The target is a (2Fe-2S) ferredoxin domain-containing protein from Actinomycetes: MSRRGTGPEEPTLTVCRGCCCGRTEKHPEVDHRAQLSALQATGVRVRVVDCLDACERSNVVVVSPSPAGRDAGARPVWLGGVLDVETTTEVAEWVRAGGPGVADPPGFLDLQVFSPSRRTRAEAEL

The starting binder was an antibody Fv: VH: EVQLVESGGGLVQPGGSLRLSCAASGFTISSYYMHWVRQATGKGLEWVSGIAIQGNTRYPDSVKGRFTISRENAKNSLYLQMNSLRAGDTAVYYCARMGLSVSPPYHYKDVWGQGTTVTVSS VL: DIQMTQSPSTLSASVGDRVTITCRASQSISKYLAWYQQKPGKAPKLLIYKASNLQSGVPSRFSGSGSGTEFTLTISSLQPDDFATYYCKQSYRGITFGQGTKVEIK

Modelled complex:
């Protein structure tokens, strides 16, 4: 049996699209469809979920470490306010460089990090 | 049109305080990274503060603990509170938005103000 | 912190000359490098972003190249409007400007 059951060799993205994330009413200036497509184009696994229960932070993206990143002690990184193209591009480039525990987040991504509640983190199953 | 206008510069003695303001028009400041950049006469550009979309802030060591960036979304305005001023803080201070536009057509849209002058002198 | 070193500090040139300015980063910054032009009494103006992309409205005689730690701004045929000071800026981790290169009339 291959070891694919422990997760991908690369980071994983979890993207909220349902509650308040990706909604034109809340963020009318953002091309939410183009944002999702840009993240999917990285080639890493993109998990699209209805809600990450952090609506005050929309749009939310969670970057989960690769196996190598977890071995280096990294945990999933929660990013809020992922709205502009520059921030979206920075997320894409971070996962391509290896993500948490392997590469530093480029630009100002580290300032978009927030700590979700313990309940929210547990319910996301990351 | 998209514009940033700084104000609040002036002459201040060492150890004093000053608050700079930056009024933004044509865009919502809370949707972008916003920055203060300074330039002493005849010198290069120095980044001195940034505020992220989520409100987290960053400072270089030269001003950390003395300067505070903030924004007031209701007024679409950015601020720099400067305390414990030194002669080395004498400069023109620019308010800046740096980064790509949020909607098509996507392009880099730096927006800089005209600058406001701070002079720290006995 | 990432240090950015420009060379030369000052460059004398004539109209029509090809001008090359280099910028070196103390560690890899991938392509997170921009070039700015500044004239006396004015705010900086963005010329090049992401190392090689020409900003809208900037003449095509400006070009940028490089990745990692070494970057170049080239002006293919210097014009009177191009006498100014040029700065590189890294945005890979925080923001750091180079110390500047002043392009003067020979």
């Amino acid at each position: 049996m291959s070891r694919r059951g422990t997760g991908p060799e690369e980071p994983t993205l979890t993207v909220c699209r349902g509650c308040c994330c990706g909604r034109t009413e809340k963020h009318p200036e953002v091309d939410h469809r183009a944002q999702l497509s840009a993240l999917q184009a990285t080639g890493v696994r993109v998990r699209v979920v209805d809600c990450l229960d952090a609506c005050e932070r929309s749009n939310v993206v969670v970057v989960s470490p690769s196996p190598a990143g977890r071995d280096a002690g990294a945990r999933p990184v929660w990013l809020g306010g992922v709205l502009d193209v520059e921030t979206t591009t920075e997320v894409a480039e971070w996962v391509r460089a290896g993500g948490p525990g392997v590469a530093d987040p480029p630009g100002f991504l580290d300032l978009q990090v927030f700590s979700p509640s313990r309940r929210t983190r547990a319910e996301a199953e990351l | 049109e998209v514009q940033l206008v700084e104000s609040g510069g002036g002459l201040v003695q060492p150890g004093g305080s000053l608050r700079l303001s930056c009024a933004a028009s044509g865009f919502t400041i809370s949707s972008y990274y916003m920055h203060w950049v300074r330039q002493a006469t005849g010198k290069g550009l120095e980044w001195v503060s940034g505020i992220a979309i989520q409100g987290n802030t960053r400072y270089p060591d030269s001003v950390k603990g003395r300067f505070t960036i903030s924004r007031e979304n209701a007024k679409n305005s950015l601020y720099l509170q400067m305390n414990s001023l030194r002669a080395g803080d004498t400069a023109v201070y620019y308010c800046a938005r740096m980064g790509l536009s949020v909607s098509p057509p996507y392009h880099y849209k730096d927006v800089w103000g005209q600058g406001t002058t701070v002079t720290v002198s006995s | 912190d990432i240090q950015m070193t420009q060379s030369p500090s000052t460059l004398s040139a004539s109209v029509g000359d090809r001008v090359t300015i280099t910028c070196r980063a103390s560690q890899s910054i991938s392509k997170y490098l921009a070039w700015y032009q500044q004239k006396p009494g004015k705010a900086p103006k963005l010329l090049i972003y992401k190392a090689s992309n020409l900003q809208s409205g900037v003449p095509s005689r400006f070009s940028g190249s490089g990745s990692g730690t070494e970057f170049t701004l080239t002006i293919s045929s210097l014009q009177p409007d191009d006498f100014a000071t040029y700065y590189c800026k890294q945005s890979y981790r925080g923001i750091t400007f180079g110390q500047g290169t002043k392009v003067e009339i020979k």

Antibody residues carry H: or L: for the heavy or light chain, target residues have no prefix, and numbering is sequential along each chain. All structures and binding outcomes here came from a prediction model, and none was measured.

The site spanned two helical stretches, around V85 to E93 and L109 to Q112, and neighbouring loops. It mixed hydrophobic side chains (V85, P106, F108, L111) with acidic ones (E29, D84, E86, E90, E93, D110). CDR-H2 lay against L111 and Q112, CDR-H3 against V85, and the light chain against P106, while H:Y33, H:H35, H:W47 and L:I95 gathered around F108.

In round 1, for H:A52Y + H:Y106H + L:Y92M, predicted binding was far lower. H:A52 had rested on L111, H:Y106 on V85 and L:Y92 on P106. The variant could not be placed reliably. A tyrosine may be too bulky for the alanine's space, but the three effects could not be separated.

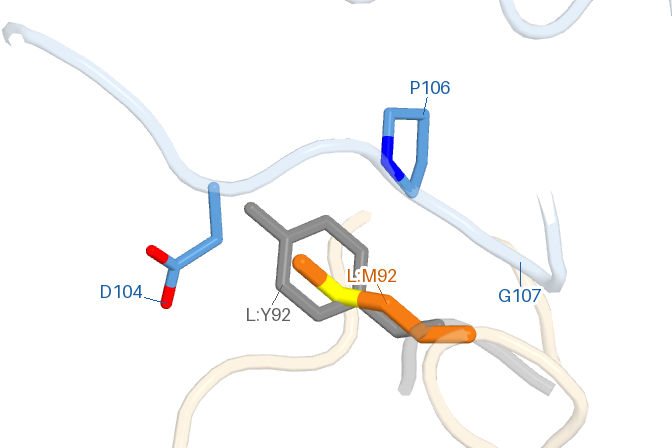
L:Y92M laid onto the earlier pose near D104, P106 and G107, with the old side chain gray, the new one orange and the target blue. Only one of the repeated predictions is pictured each time, with dashes for its possible hydrogen bonds; only those that persist from model to model count as bonds in the text.

In round 2, the H:Y33N + H:L100I + H:S101I variant's modelled engagement with the target faded. In CDR-H1, H:Y33 had hydrogen-bonded to T87 and lain against F108 and Q112, while both CDR-H3 residues sat by V85. No dependable pose emerged. Asparagine offers much less surface than a ring, and adjacent β-branched residues might also have strained CDR-H3.

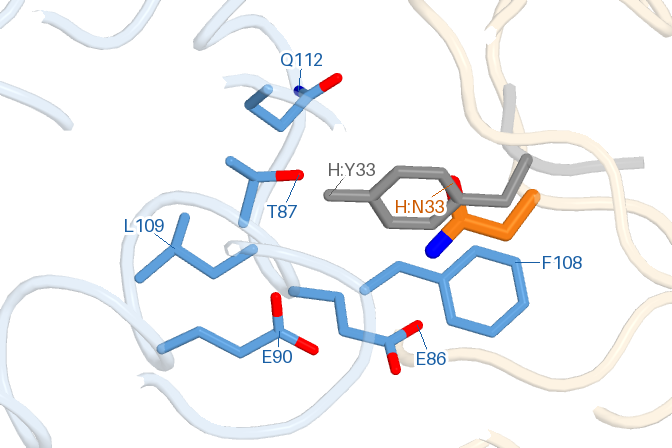
H:Y33N among T87, E90, F108 and Q112.

The H:Y33F + L:I95T variant of round 3, set against the starting design, was a weaker predicted binder. It lacked the hydroxyl that had bonded to T87, and a smaller, more polar residue replaced the CDR-L3 isoleucine against F108. Its placement was uncertain, and either change could have been responsible.

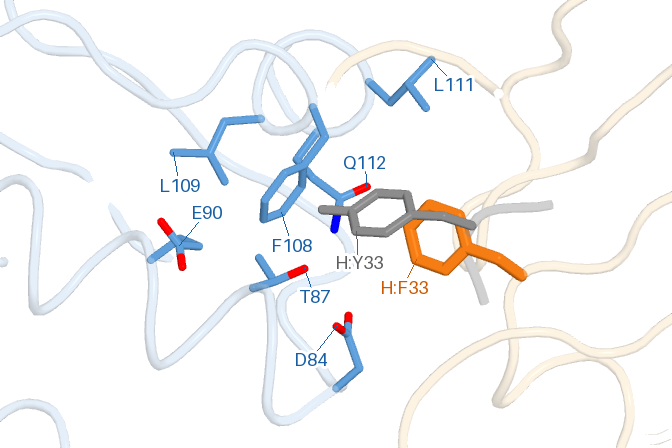
H:Y33F with T87, F108 and Q112 nearby.

Per the model, H:I53T + H:Q54L in round 4 probably enhanced recognition, and by a large margin. In CDR-H2, H:I53 had leaned on D84; threonine instead hydrogen-bonded to Q112 and the G81 backbone, keeping its own backbone bond to Q112. H:L54 gave up glutamine's hydrogen bond to R57 but nestled among R57, G80, Q112 and F114, adding a backbone bond to Q112. A small polar residue beside a hydrophobic one apparently suited this patch of exposed backbone and nonpolar surface. Both were carried forward.

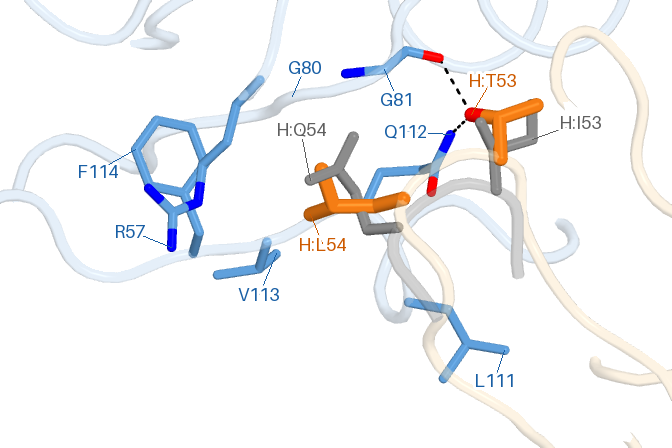
H:I53T + H:Q54L beside R57, G80, G81, Q112 and F114.

For H:Y33F alone, in round 5, computed binding was steady. The ring stayed against F108 and Q112 but lost the hydrogen bonds to T87 and E90, while H:P104 picked up D31. The hydroxyl thus seemed dispensable, which casts suspicion on L:I95T in round 3, although the background differed. Tyrosine was retained.

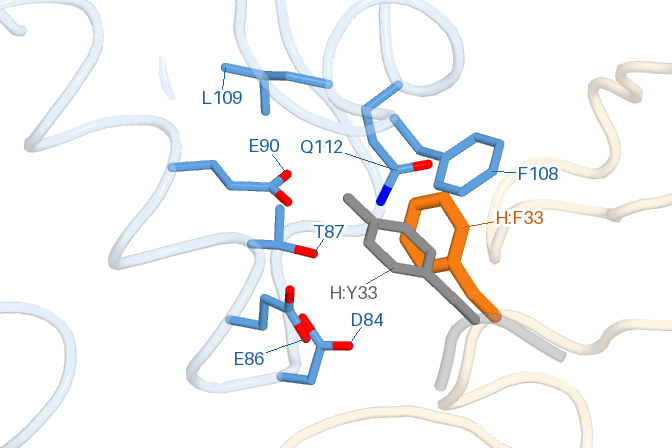
H:Y33F surrounded by E86, T87, E90, F108 and Q112.

In round 6, the H:S31D + H:T57I + L:S91D variant's expected engagement faded sharply. H:D31 lost serine's glancing contacts with E29, L83 and D84, and position H:57 still only grazed L111. L:D91 put a carboxylate near E86, and the hydrogen bonds from H:Y108 to E86 and H:R58 to G107 disappeared. Repulsion from the acidic surface is a plausible cause.

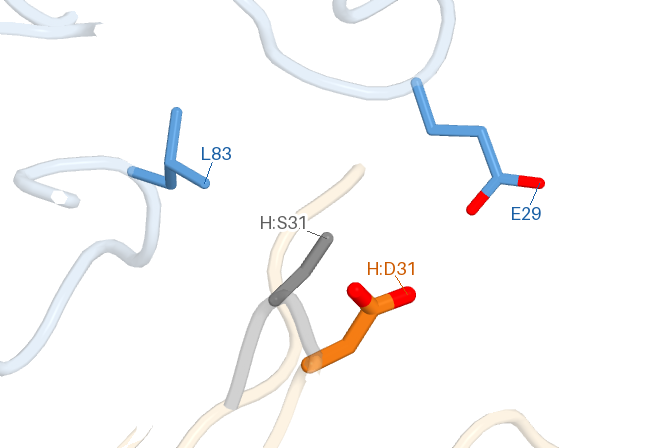
H:S31D near E29 and L83.

Round 7's H:R58S + H:Y106F variant, set against the best design so far, was a much weaker binder in the prediction. H:R58 in CDR-H2 had paired with D110, bonded to the G107 backbone and lain along L111, and serine has neither the charge nor the reach for that. Phenylalanine could in principle still cover V85, so I suspect the lost arginine, though there was no trustworthy pose to check.

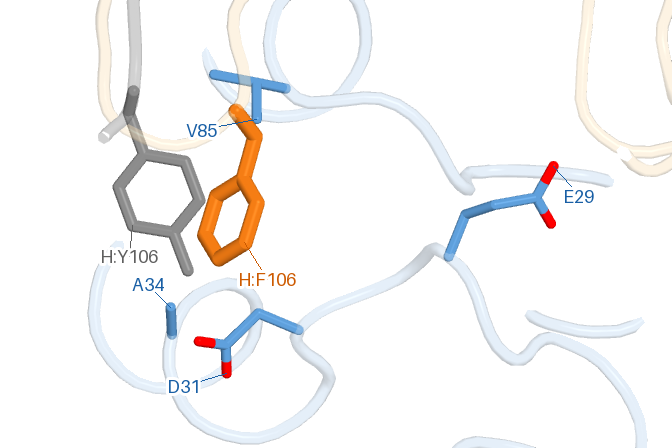
H:Y106F with E29, D31 and V85.

According to the model, H:Y108L in round 8 probably improved recognition. This CDR-H3 tyrosine had hydrogen-bonded to E86, which leucine merely brushed. Elsewhere H:V102 settled onto V85 and L:K50 formed a salt bridge with E93, while H:R58 released G107. The local contacts did not explain the gain, which may have come from those adjustments. The leucine was carried forward.

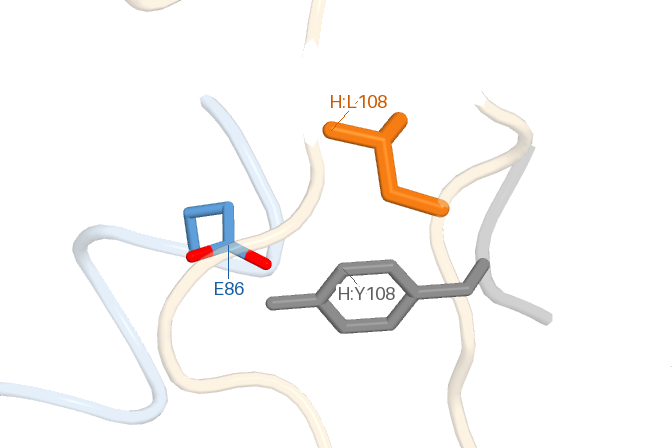
H:Y108L next to E86.

For H:I51T + H:L54K + H:N56V, in round 9, predicted binding was far lower, with no reliable pose. Lysine would bring a positive charge to where leucine had lain against R57 and F114, and valine could not reproduce the H:N56 hydrogen bond to the L111 backbone. H:I51 had scarcely reached F108, but may have supported the loop.

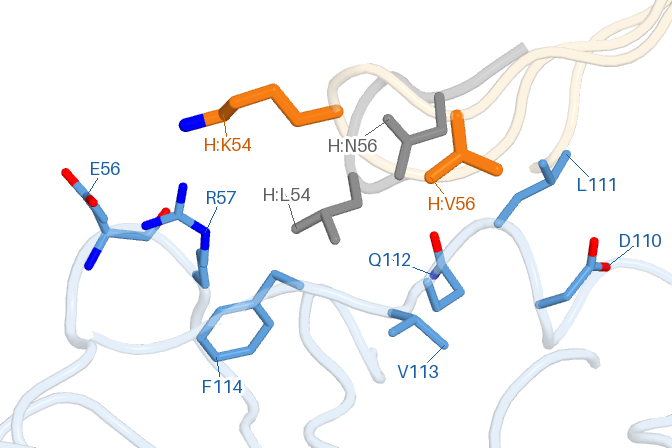
H:L54K + H:N56V laid onto the earlier pose near R57, L111, Q112 and F114.

In round 10, the H:S103D + L:K50S + L:S91Q variant's computed engagement fell steeply. Serine in CDR-L2 removed the salt bridge to E93, and position H:103, previously out of steady contact, now held a negative charge near that same glutamate. L:Q91 skimmed G107 as serine had, and H:V102 left V85. Exchanging attraction for repulsion at E93 seems the likeliest explanation.

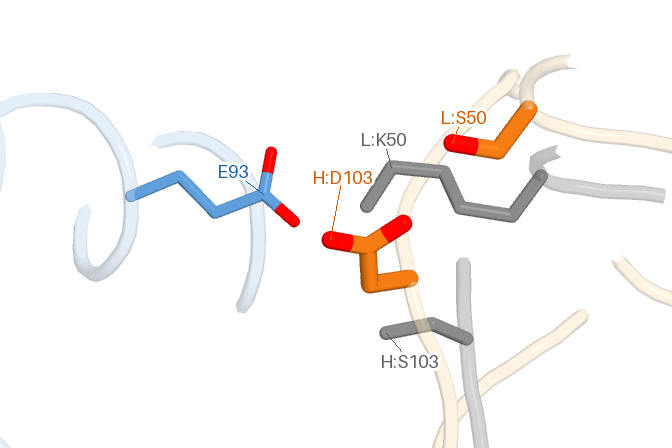
H:S103D + L:K50S around E93.

The H:S31T + H:M98L + H:L108Y variant of round 11 was a stronger predicted binder than the best design so far. The substituted residues did little directly: H:T31 brushed V30, L83 and D84, H:L98 made no lasting contact, and the restored H:Y108 only grazed E86. However, H:Y32 gained a hydrogen bond to E29 and H:Y33 closed against T87, suggesting a better-seated CDR-H1. All three substitutions were kept, with none individually credited.

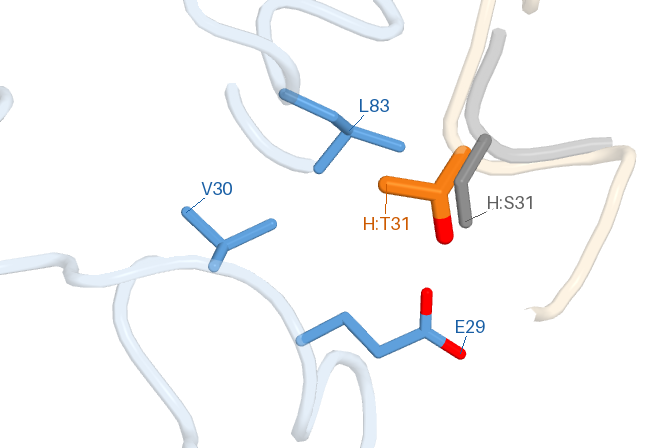
H:S31T beside E29, V30 and L83.

Per the model, H:R58N in round 12 probably impaired recognition. Asparagine lost the D110 salt bridge and most of the contact with L111. The pose shifted, and H:Y33 exchanged its hydrogen bond to T87 for bonds to Q112 and the F108 backbone. As with serine earlier, a short neutral side chain seemed a poor substitute for arginine's length and charge.

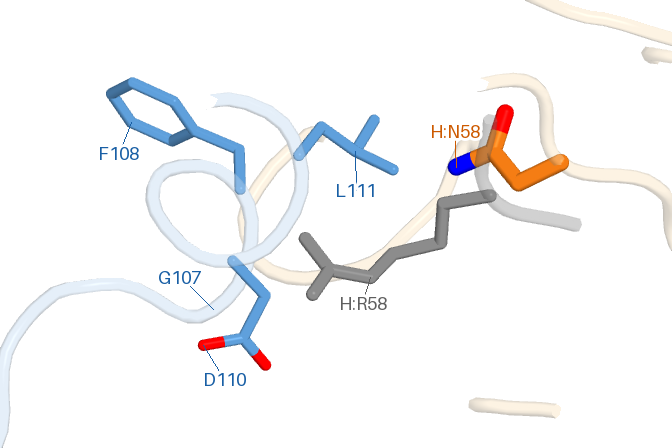
H:R58N with G107, F108, D110 and L111.

For H:F27R + H:S101T, in round 13, modelled binding was about level. H:S101 had hardly reached V85, whereas threonine hydrogen-bonded to E86 and lay against E90 and P106. Position H:27 stayed at the fringe of E29, but H:T28 and H:Y32 lost their hydrogen bonds to that glutamate. Gains and losses may have cancelled, and neither substitution was kept.

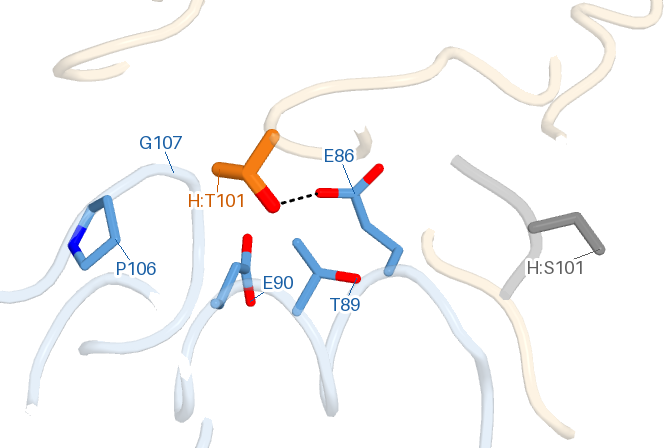
H:S101T near E86, E90 and P106, with the old binder laid onto the new pose.

In round 14, the L:Y32L variant's engagement was expected to remain steady. The CDR-L1 tyrosine had covered E93 and P106, while leucine only just reached P106; elsewhere H:L54 gained contact with G81. The ring apparently mattered less than its contacts suggested, but the best design so far was unchanged.

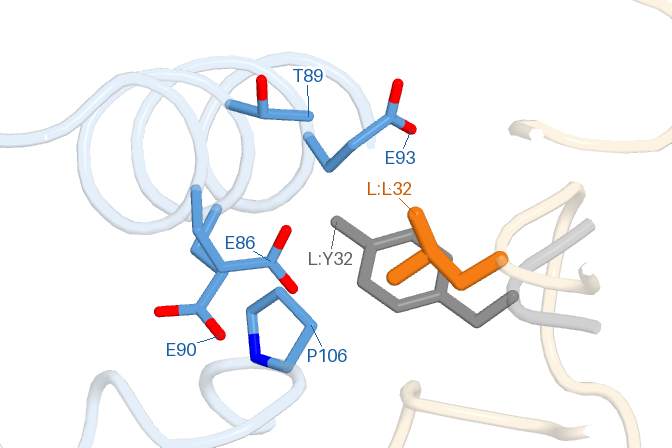
L:Y32L facing E90, E93 and P106.

Round 15's H:L54Q + H:T57K variant was a weaker computed binder than the best design so far. Glutamine recovered its hydrogen bond to R57 but lost leucine's packing against R57, Q112 and F114, and H:T53 lost its backbone bond to Q112. H:K57 remained marginal to L111. This points to the value of leucine at H:54, although the lysine could have contributed.

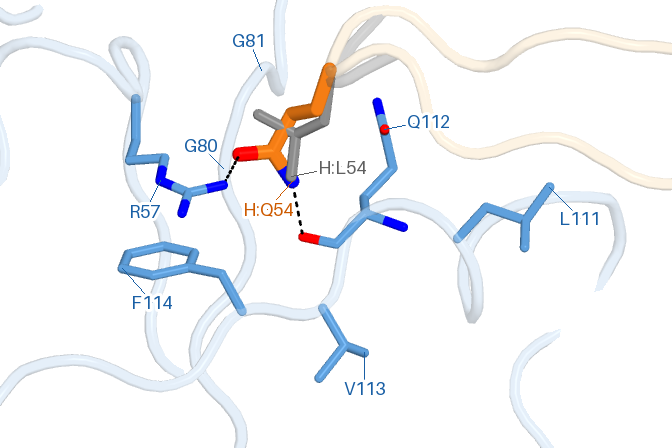
H:L54Q among R57, G80, Q112 and F114.

In round 16, the model indicated that L:Y92N probably weakened recognition. Tyrosine had rested on P106, with a main-chain hydrogen bond to G107. Asparagine bonded to the backbones of G107 and F108 but lost the proline contact. Aromatic rings stack well on proline, and the polar contacts apparently did not make up the difference.

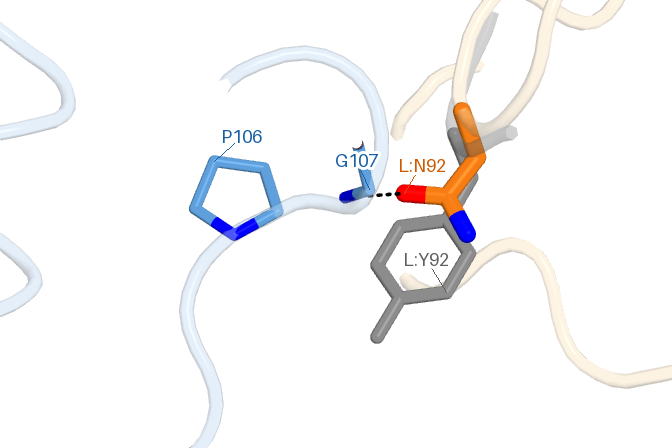
L:Y92N by P106 and G107, with the old binder laid onto the new pose.

For H:F27R alone, in round 17, predicted binding was lower. Neither side chain did more than graze E29, yet H:T28 and H:Y32 again lost their hydrogen bonds to it. Phenylalanine may therefore hold CDR-H1 in shape. The comparison also suggests that H:S101T had offset this cost in round 13.

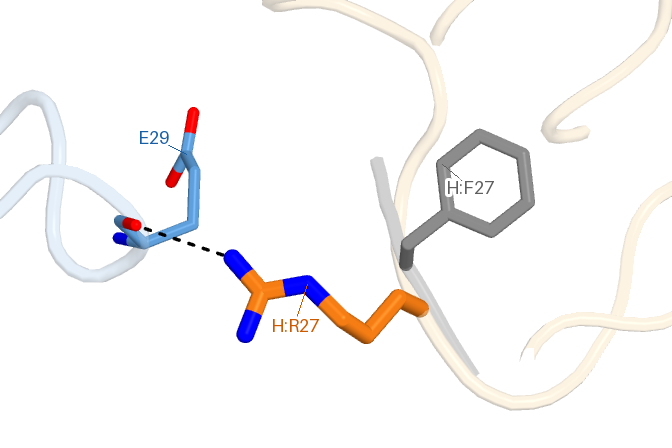
H:F27R near E29.

The best design overall came from round 11. It carried H:S31T + H:I53T + H:Q54L + H:M98L and was predicted to bind far better than the start, with a confidently modelled interface.

Its sequence was: VH: EVQLVESGGGLVQPGGSLRLSCAASGFTISTYYMHWVRQATGKGLEWVSGIATLGNTRYPDSVKGRFTISRENAKNSLYLQMNSLRAGDTAVYYCARLGLSVSPPYHYKDVWGQGTTVTVSS VL: DIQMTQSPSTLSASVGDRVTITCRASQSISKYLAWYQQKPGKAPKLLIYKASNLQSGVPSRFSGSGSGTEFTLTISSLQPDDFATYYCKQSYRGITFGQGTKVEIK

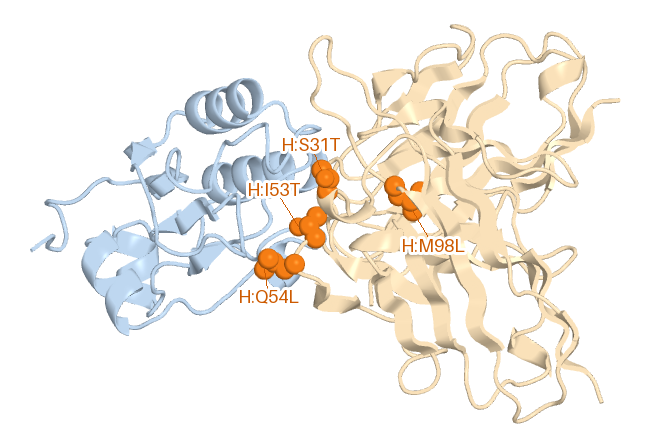
The final complex, with the target pale blue, the binder pale orange and side chains that differ from the start as orange spheres.

For this target, the predictions favor a CDR-H2 fitted closely to L111 and Q112: a small hydrogen-bonding threonine at H:53, a leucine at H:54 against R57 and F114, and an arginine at H:58 reaching D110. They also favor an aromatic ring at L:92 over P106, and phenylalanine at H:27, probably to support the CDR-H1 bonds to E29. Combined substitutions argue more tentatively for keeping H:A52 small, H:N56 polar, L:I95 hydrophobic and L:K50 positive. At H:33 the ring against F108 seems to matter more than the hydroxyl, and L:32 tolerates leucine. The changes to avoid are shortening H:R58, trading nonpolar packing for polar contacts at H:54 or L:92, and adding carboxylates near E86 or E93.